Mutating a nanobody against a DUF3168 domain-containing protein

A single tyrosine is the only aromatic residue in the site studied here, a patch of helices and loops on a DUF3168 domain-containing protein from Eubacteriales. The binder is a 123-residue nanobody. Nothing has been measured: every structure and every effect of a mutation comes from a computational prediction.

Target sequence, possibly one domain of the protein: MLNEILTILKADSELYSLLGATVSDSKIYMNQGKAETCISYKYSIISSDGIKAQSKLEMNCISPDYGKAESILSRVKQLLITVGNKQLNNDILNVALNGGGSLFIEETKQHIIKAYFILSIRERMI

Starting nanobody: QVQLQESGGGLVQAGGSLRLSCAASGRTFSLLGMGWFRQAPGKEREFVTAIGSGPGITNYADSVKGRFTISRDNAKNTAYLQMNSLKPEDTAVYYCAGLRGGAFTSERRYDYWGQGTQVTVSS

Computed backbone of the complex, before any changes:
């Protein structure tokens, strides 16, 4: 599930440009950001019954430039949020924004704009 | 706004090859992720492969991995599907699709669609 989300983000030329990515460094990192402008993410399962699941995806859009961080989040929303019946794949049925905030880190002089996405997922049973 | 046109379909024997093309109108092709879908008679349309607008990102259905290759030429506003080692099960109408963004596997995400081209693989 998470790998499909990351593939969607990495495949977008507009997000690639906003992040200043390269072929060897997507600027999309698990847990902790490693660059001045980047995304960091955390993924957790909220609930699962073996048929349906809900997950939370925390996206942190990070930049010394607040406008850049806003542009990154705006593009992530366009790529991930489900509008109508336009699901990401056969398994991820819905993605909705559910919370967020912003903060500024004095030590690194970076803005962080956080967004929480709730994923509704069809699980496969064996 | 964006119009897509497939070409290159036809009849081929099992084990053979075909190359499909998808020509796009307009100057925004470089922002489009491109996908190929196929529909066999009596079946639902299924994902075949996609290529993102960004560098180096492709996605393949398991049934075609190692046999099919998607590529694009932004200078010619064209996406390609090279189909090798064709099987009778590959017989379908093949559709190209596009959207502003990445390499989605869900047909519901694609905004632009071609009319389809028939591929028939005889045994």
């Amino acid at each position: 599930m998470l790998n499909e989300i990351l593939t969607i983000l990495k495949a977008d030329s507009e997000l690639y440009s906003l992040l200043g990515a390269t072929v060897s460094d997507s600027k999309i990192y698990m847990n902790q950001g490693k660059a001045e402008t980047c995304i960091s993410y955390k993924y957790s399962i909220i609930s699962s019954d073996g048929i349906k699941a809900q997950s939370k995806l925390e996206m942190n859009c990070i930049s010394p430039d607040y406008g850049k961080a806003e542009s990154i989040l705006s593009r992530v929303k366009q790529l991930l949020i489900t509008v109508g019946n336009k699901q990401l794949n056969n398994d991820i049925l819905n993605v909705a924004l559910n919370g967020g905030g912003s903060l500024f880190i004095e030590e690194t002089k970076q803005h962080i704009i956080k967004a929480y996405f709730i994923l509704s997922i069809r699980e496969r049973m064996i | 706004q964006v119009q897509l046109q497939e070409s290159g379909g036809g009849l081929v024997q099992a084990g053979g090859s075909l190359r499909l093309s998808c020509a796009a109108s307009g100057r925004t092709f470089s922002l489009l992720g491109m996908g190929w879908f196929r529909q066999a008679p009596g079946k639902e349309r299924e994902f075949v492969t996609a290529i993102g607008s960004g560098p180096g990102i492709t996605n393949y259905a398991d049934s075609v991995k190692g046999r099919f290759t998607i590529s694009r030429d932004n200078a010619k506003n064209t996406a390609y599907l090279q189909m090798n080692s064709l099987k009778p099960e590959d017989t379908a109408v093949y559709y190209c699709a596009g959207l502003r963004g990445g390499a989605f596997t869900s047909e519901r995400r694609y905004d632009y669609w071609g009319q389809g081209t028939q591929v028939t693989v005889s045994s």

Numbering is sequential along each chain and follows no antibody scheme. The nanobody's CDR1 and CDR2 loops face the target's helical residues K10, A11, S13, E14 and Y16. CDR3 reaches the target's I8, E14, R75 and L79, and loop residues from I81 to N89. Each round mutates the running best, initially the starting nanobody, and is compared with it.

Round 1. What does G54->A do in CDR2?

Result: The mutation is predicted to be beneficial and becomes the running best. Glycine offers only a backbone hydrogen bond to target A11. Alanine keeps this bond and also rests against target A11, D12 and Y16, while binder S53 and P55 gain packing with target S13 and V23, respectively. The methyl group probably fills a small gap and steadies the loop.

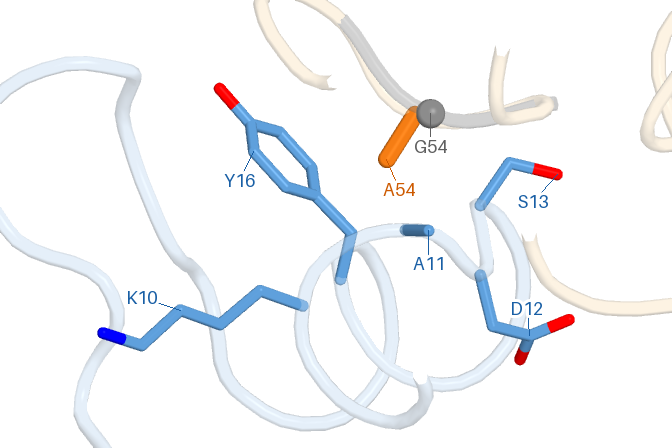
G54->A beside target A11, D12 and Y16, with the old side chain in gray, the new one in orange and target residues in blue. Throughout, dashed lines are the polar contacts of just the one model drawn; the text counts only contacts that most of the models share.

Round 2. How does A54->T fare at the same position?

Result: It ranks far lower, and alanine stays. Threonine keeps alanine's contacts, touches target S13 and adds hydrogen bonds to the backbone of target K10 and A11. However, the neighbors' packing with target S13 and V23 disappears. The space seems to fit a methyl group, while a branched side chain may unseat the loop despite its extra bonds.

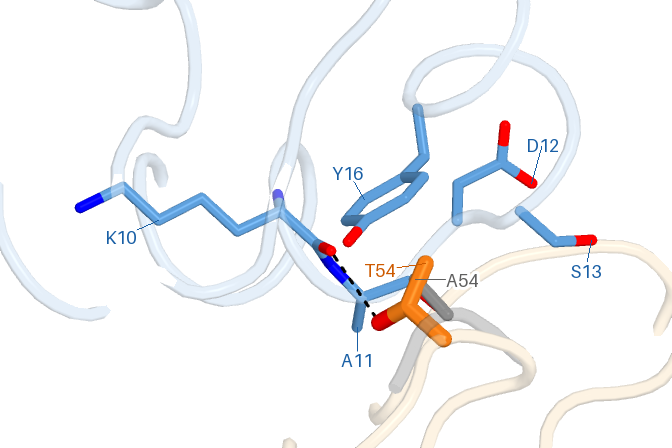
A54->T with target K10, A11, D12, S13 and Y16.

Round 3. What follows from S106->L in CDR3?

Result: The effect is predicted to be neutral, so serine is retained. Its hydrogen bond to the backbone of target Q87 gives way to leucine packing against target Q87 and N89. Binder R100 loses its bond to target R75, and binder R109 loses contacts with target L79 and Q87. The new packing may roughly offset these losses.

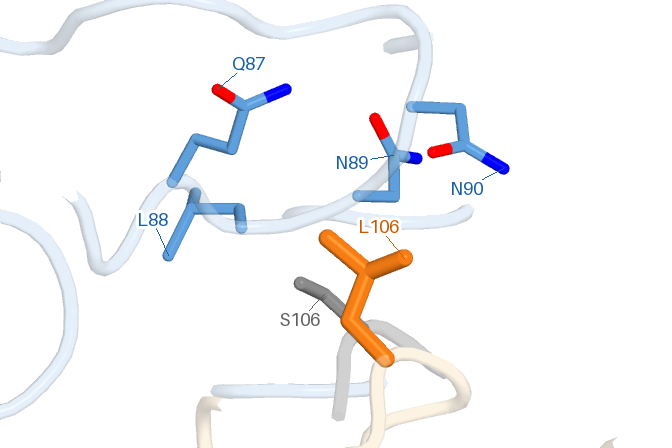
S106->L near target Q87, L88 and N89.

Round 4. How does the design respond to G101->L in CDR3?

Result: It ranks far worse and is dropped. Glycine only grazes target A11, D12, R75 and L79, and with leucine the nanobody cannot be placed reliably. There may be no room for a large side chain, or the loop may need a backbone shape that glycine permits.

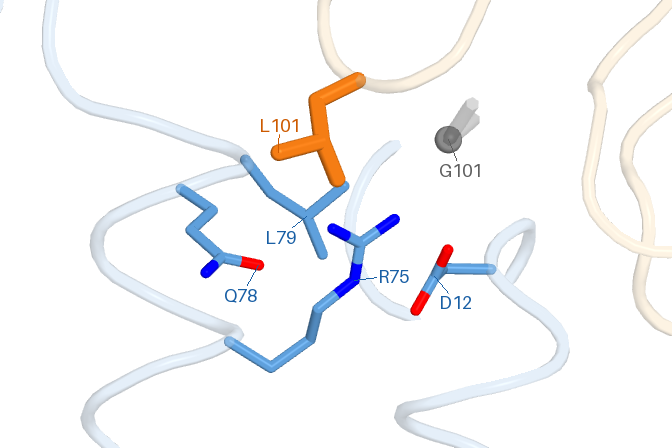
G101->L laid onto the earlier pose, with target D12, R75, Q78 and L79.

Round 5. What is the effect of P55->G in CDR2?

Result: It is predicted to be strongly deleterious, and proline remains. The proline ring lies against target Y16 and V23, whereas the glycine variant has no dependable binding arrangement. Glycine removes both a nonpolar surface and a restraint on the backbone, and either loss could matter.

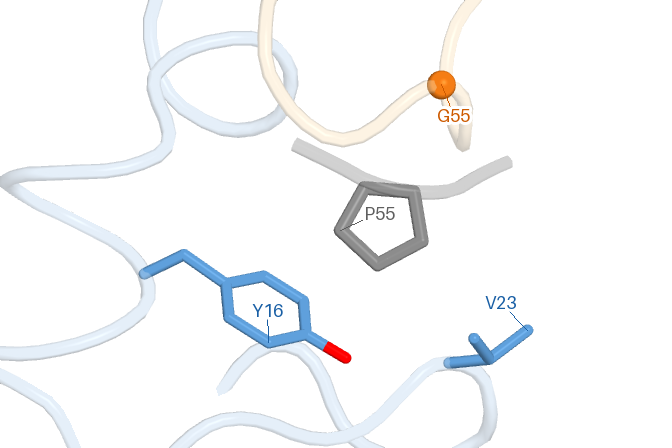
P55->G superimposed on the earlier pose, beside target Y16 and V23.

Round 6. What happens with I57->Q/D111->H, in CDR2 and CDR3?

Result: The pair ranks much lower and is discarded. In the running best, binder I57 leans on target K10 and A11, and binder D111 forms a salt bridge with target K86. The variant's placement is too uncertain to assign contacts. Glutamine makes one position polar and histidine removes the other's negative charge, but their effects cannot be separated here.

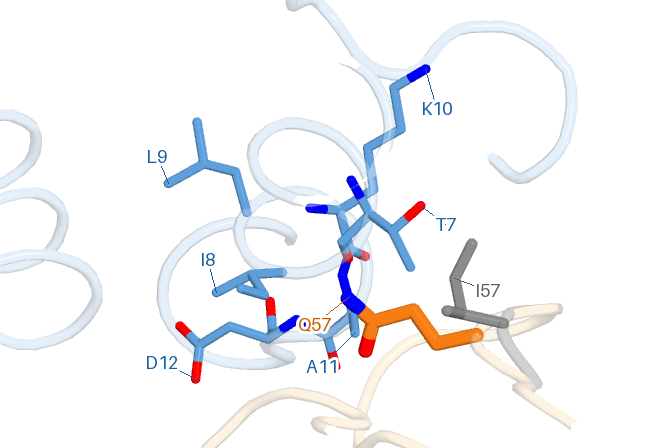
I57->Q laid onto the earlier pose, near target T7, K10 and A11.

Round 7. Where does S53->G, in CDR2, leave the design?

Result: The modelled interaction gets weaker, so serine stays. Glycine preserves the backbone-to-backbone hydrogen bond with target A11, but loses serine's side-chain bonding to A11 and all its contacts with target S13. Binder A54 also loses touch with target D12. The small hydroxyl side chain appears to fasten CDR2 to the target.

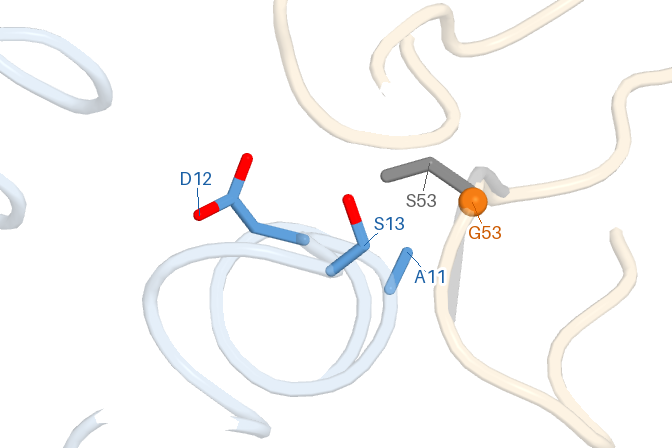
S53->G with target A11, D12 and S13.

Round 8. What does L31->N do in CDR1?

Result: The ranking is about the same, and leucine is kept. Leucine rests on target E14, while asparagine instead hydrogen-bonds to target S13, and binder R100 gains packing with target R75. This polar part of the target seems to accept either kind of contact.

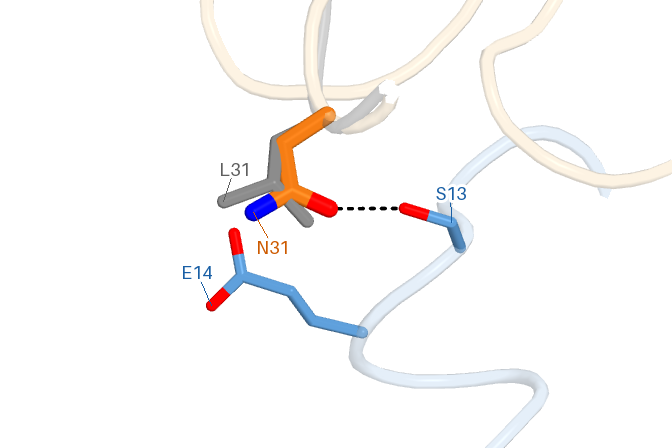
L31->N beside target S13 and E14.

Round 9. How does I57->D fare in CDR2?

Result: It ranks far worse and is not carried forward. Isoleucine's packing with target K10 and A11 gives way to a complex that cannot be modelled with confidence. Aspartate might seem a natural partner for lysine, but the position probably needs a nonpolar surface against alanine and lysine's hydrocarbon stem. That would also fit round 6, where glutamine occupies this position.

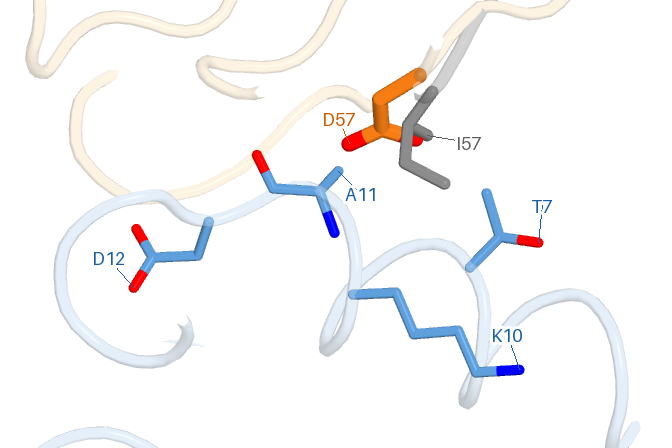
I57->D superimposed on the earlier pose, with target T7, K10, A11 and D12.

Round 10. What comes of F104->W in CDR3?

Result: The mutation is predicted to be deleterious, and phenylalanine remains. Both side chains lie against target I8 and L88. With tryptophan, however, binder P55 loses target V23, and binder R108 stops packing against target N85 and Q87. The larger double ring may shift the nanobody enough to loosen contacts elsewhere.

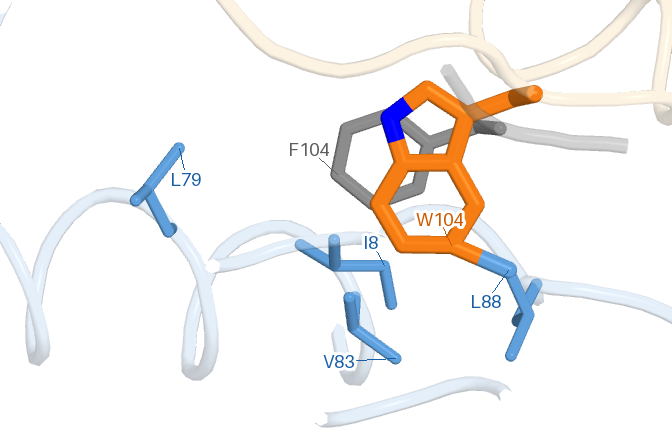
F104->W among target I8, L79, V83 and L88.

Round 11. What is the outcome of A54->G/R100->F, in CDR2 and CDR3?

Result: The variant ranks far lower and is set aside. No trustworthy arrangement emerges. Glycine gives up the methyl that meets target A11, D12 and Y16. Phenylalanine cannot reproduce arginine's salt bridge with target E14, although it removes a positive charge close to target R75. The starting design binds in the model with glycine at 54, which casts suspicion on R100->F, but that mutation is not tested alone.

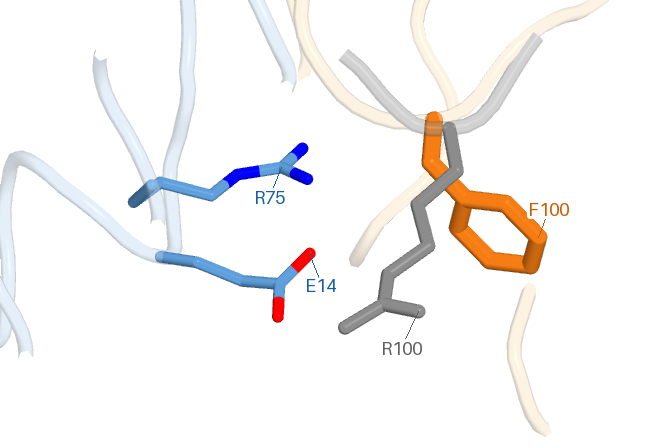
R100->F laid onto the earlier pose, with target E14 and R75.

Round 12. How does L31->Y/F104->Y, in CDR1 and CDR3, compare?

Result: The modelled interaction gets stronger, and the pair joins A54 in the running best. Binder Y31 rests on target E14, as leucine does. Binder Y104 keeps the ring's packing with target I8 and L88 and adds a hydrogen bond to the backbone of target L79. Binder R109 also gains a bond to the backbone of target I81. This round alone cannot divide the credit between the tyrosines.

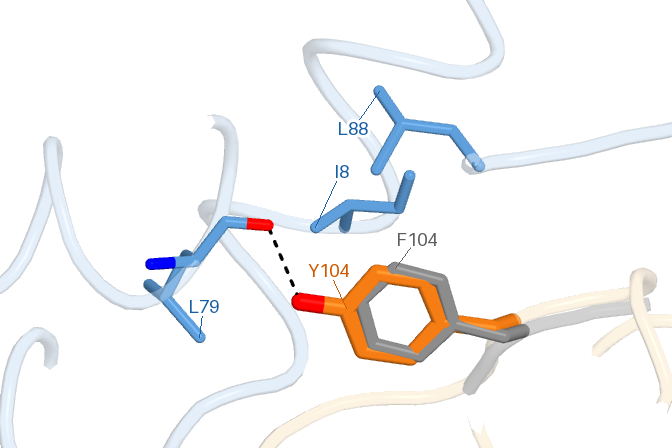
F104->Y with target I8, L79 and L88.

Round 13. What does Y104->F do with binder Y31 in place?

Result: It ranks lower, so Y104 stays. The ring still meets target I8 and L88, but its bond to the L79 backbone is gone, as is the bond from binder R109 to target I81. This isolates the hydroxyl as a contributor, probably because it reaches a backbone partner without tryptophan's bulk.

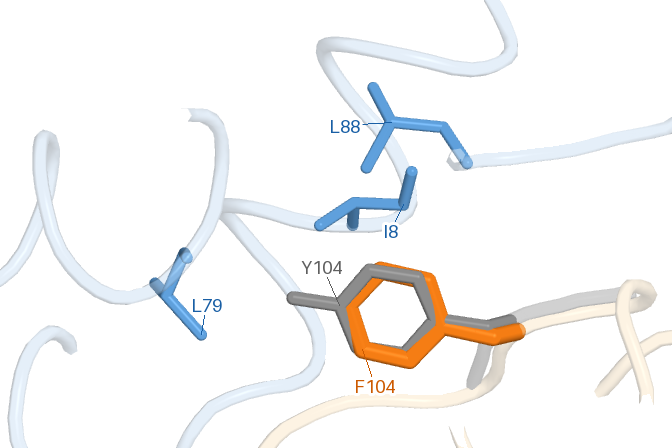
Y104->F with target I8, L79 and L88.

Round 14. What follows from Y31->M/T105->K, in CDR1 and CDR3?

Result: The pair is predicted to be neutral, leaving the running best unchanged. Methionine takes over tyrosine's packing with target E14. Threonine only brushes target L88 and N89, whereas lysine reaches target E4, packing against it and forming a salt bridge. The contacts do not explain why this brings no gain, and the mutations could be offsetting each other.

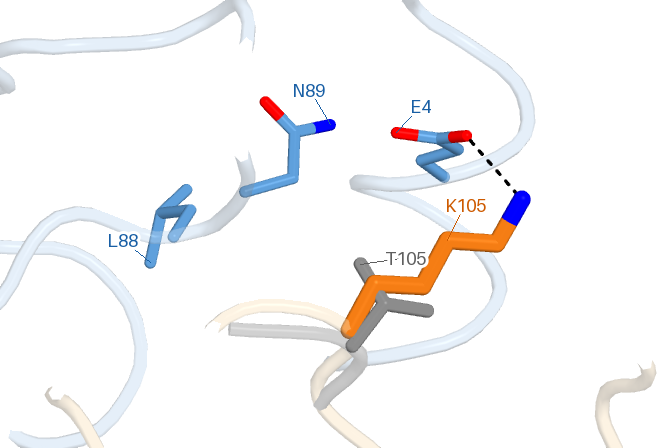
T105->K with target E4, L88 and N89.

Round 15. How does the design respond to T105->S/R109->H in CDR3?

Result: It ranks far worse, and neither mutation is kept. Serine, like threonine, hardly reaches target L88 and N89. Arginine hydrogen-bonds to the backbone of target L79, I81 and K86 and lies along K86, Q87 and L88. The shorter histidine manages only packing with K86 and a bond to the Q87 backbone. Losing arginine's network is the likelier cause, though the mutations are not separated.

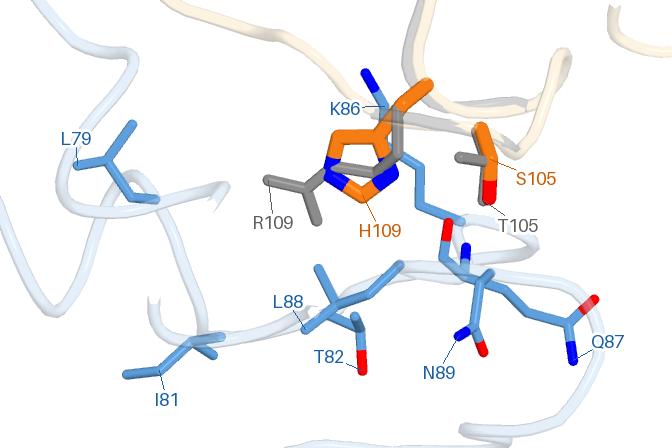
T105->S/R109->H with target L79, I81, K86, Q87, L88 and N89.

The best design overall is that of round 12, carrying L31->Y/G54->A/F104->Y. It ranks far better than the start, and its interface is predicted with confidence.

Final nanobody: QVQLQESGGGLVQAGGSLRLSCAASGRTFSYLGMGWFRQAPGKEREFVTAIGSAPGITNYADSVKGRFTISRDNAKNTAYLQMNSLKPEDTAVYYCAGLRGGAYTSERRYDYWGQGTQVTVSS

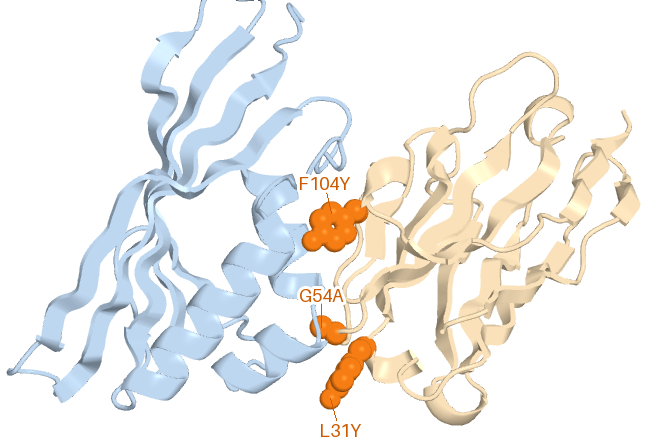
The whole final complex, with the target in pale blue, the binder in pale orange and the side chains that differ from the start as orange spheres.

Against the target's K10 to Y16 stretch, the predictions favor a closely fitted CDR2: serine at 53 for hydrogen bonds, alanine at 54 for a small gap, proline at 55 against target Y16 and V23, and nonpolar isoleucine at 57. In CDR3 they favor glycine at 101 and tyrosine at 104, whose ring covers target I8 and L88 while its hydroxyl reaches the L79 backbone. Evidence from paired mutations supports, less firmly, keeping R109 for the target's backbone and R100 for target E14. Binder D111 pairs with target K86, but its importance is unresolved. Binder positions 31 and 106, and perhaps 105, appear more tolerant.

The predictions disfavor extra bulk in close quarters (threonine at 54, leucine at 101, tryptophan at 104), glycine at 53 or 55, and aspartate at 57. They favor small additions that make a new contact while leaving the surrounding ones intact.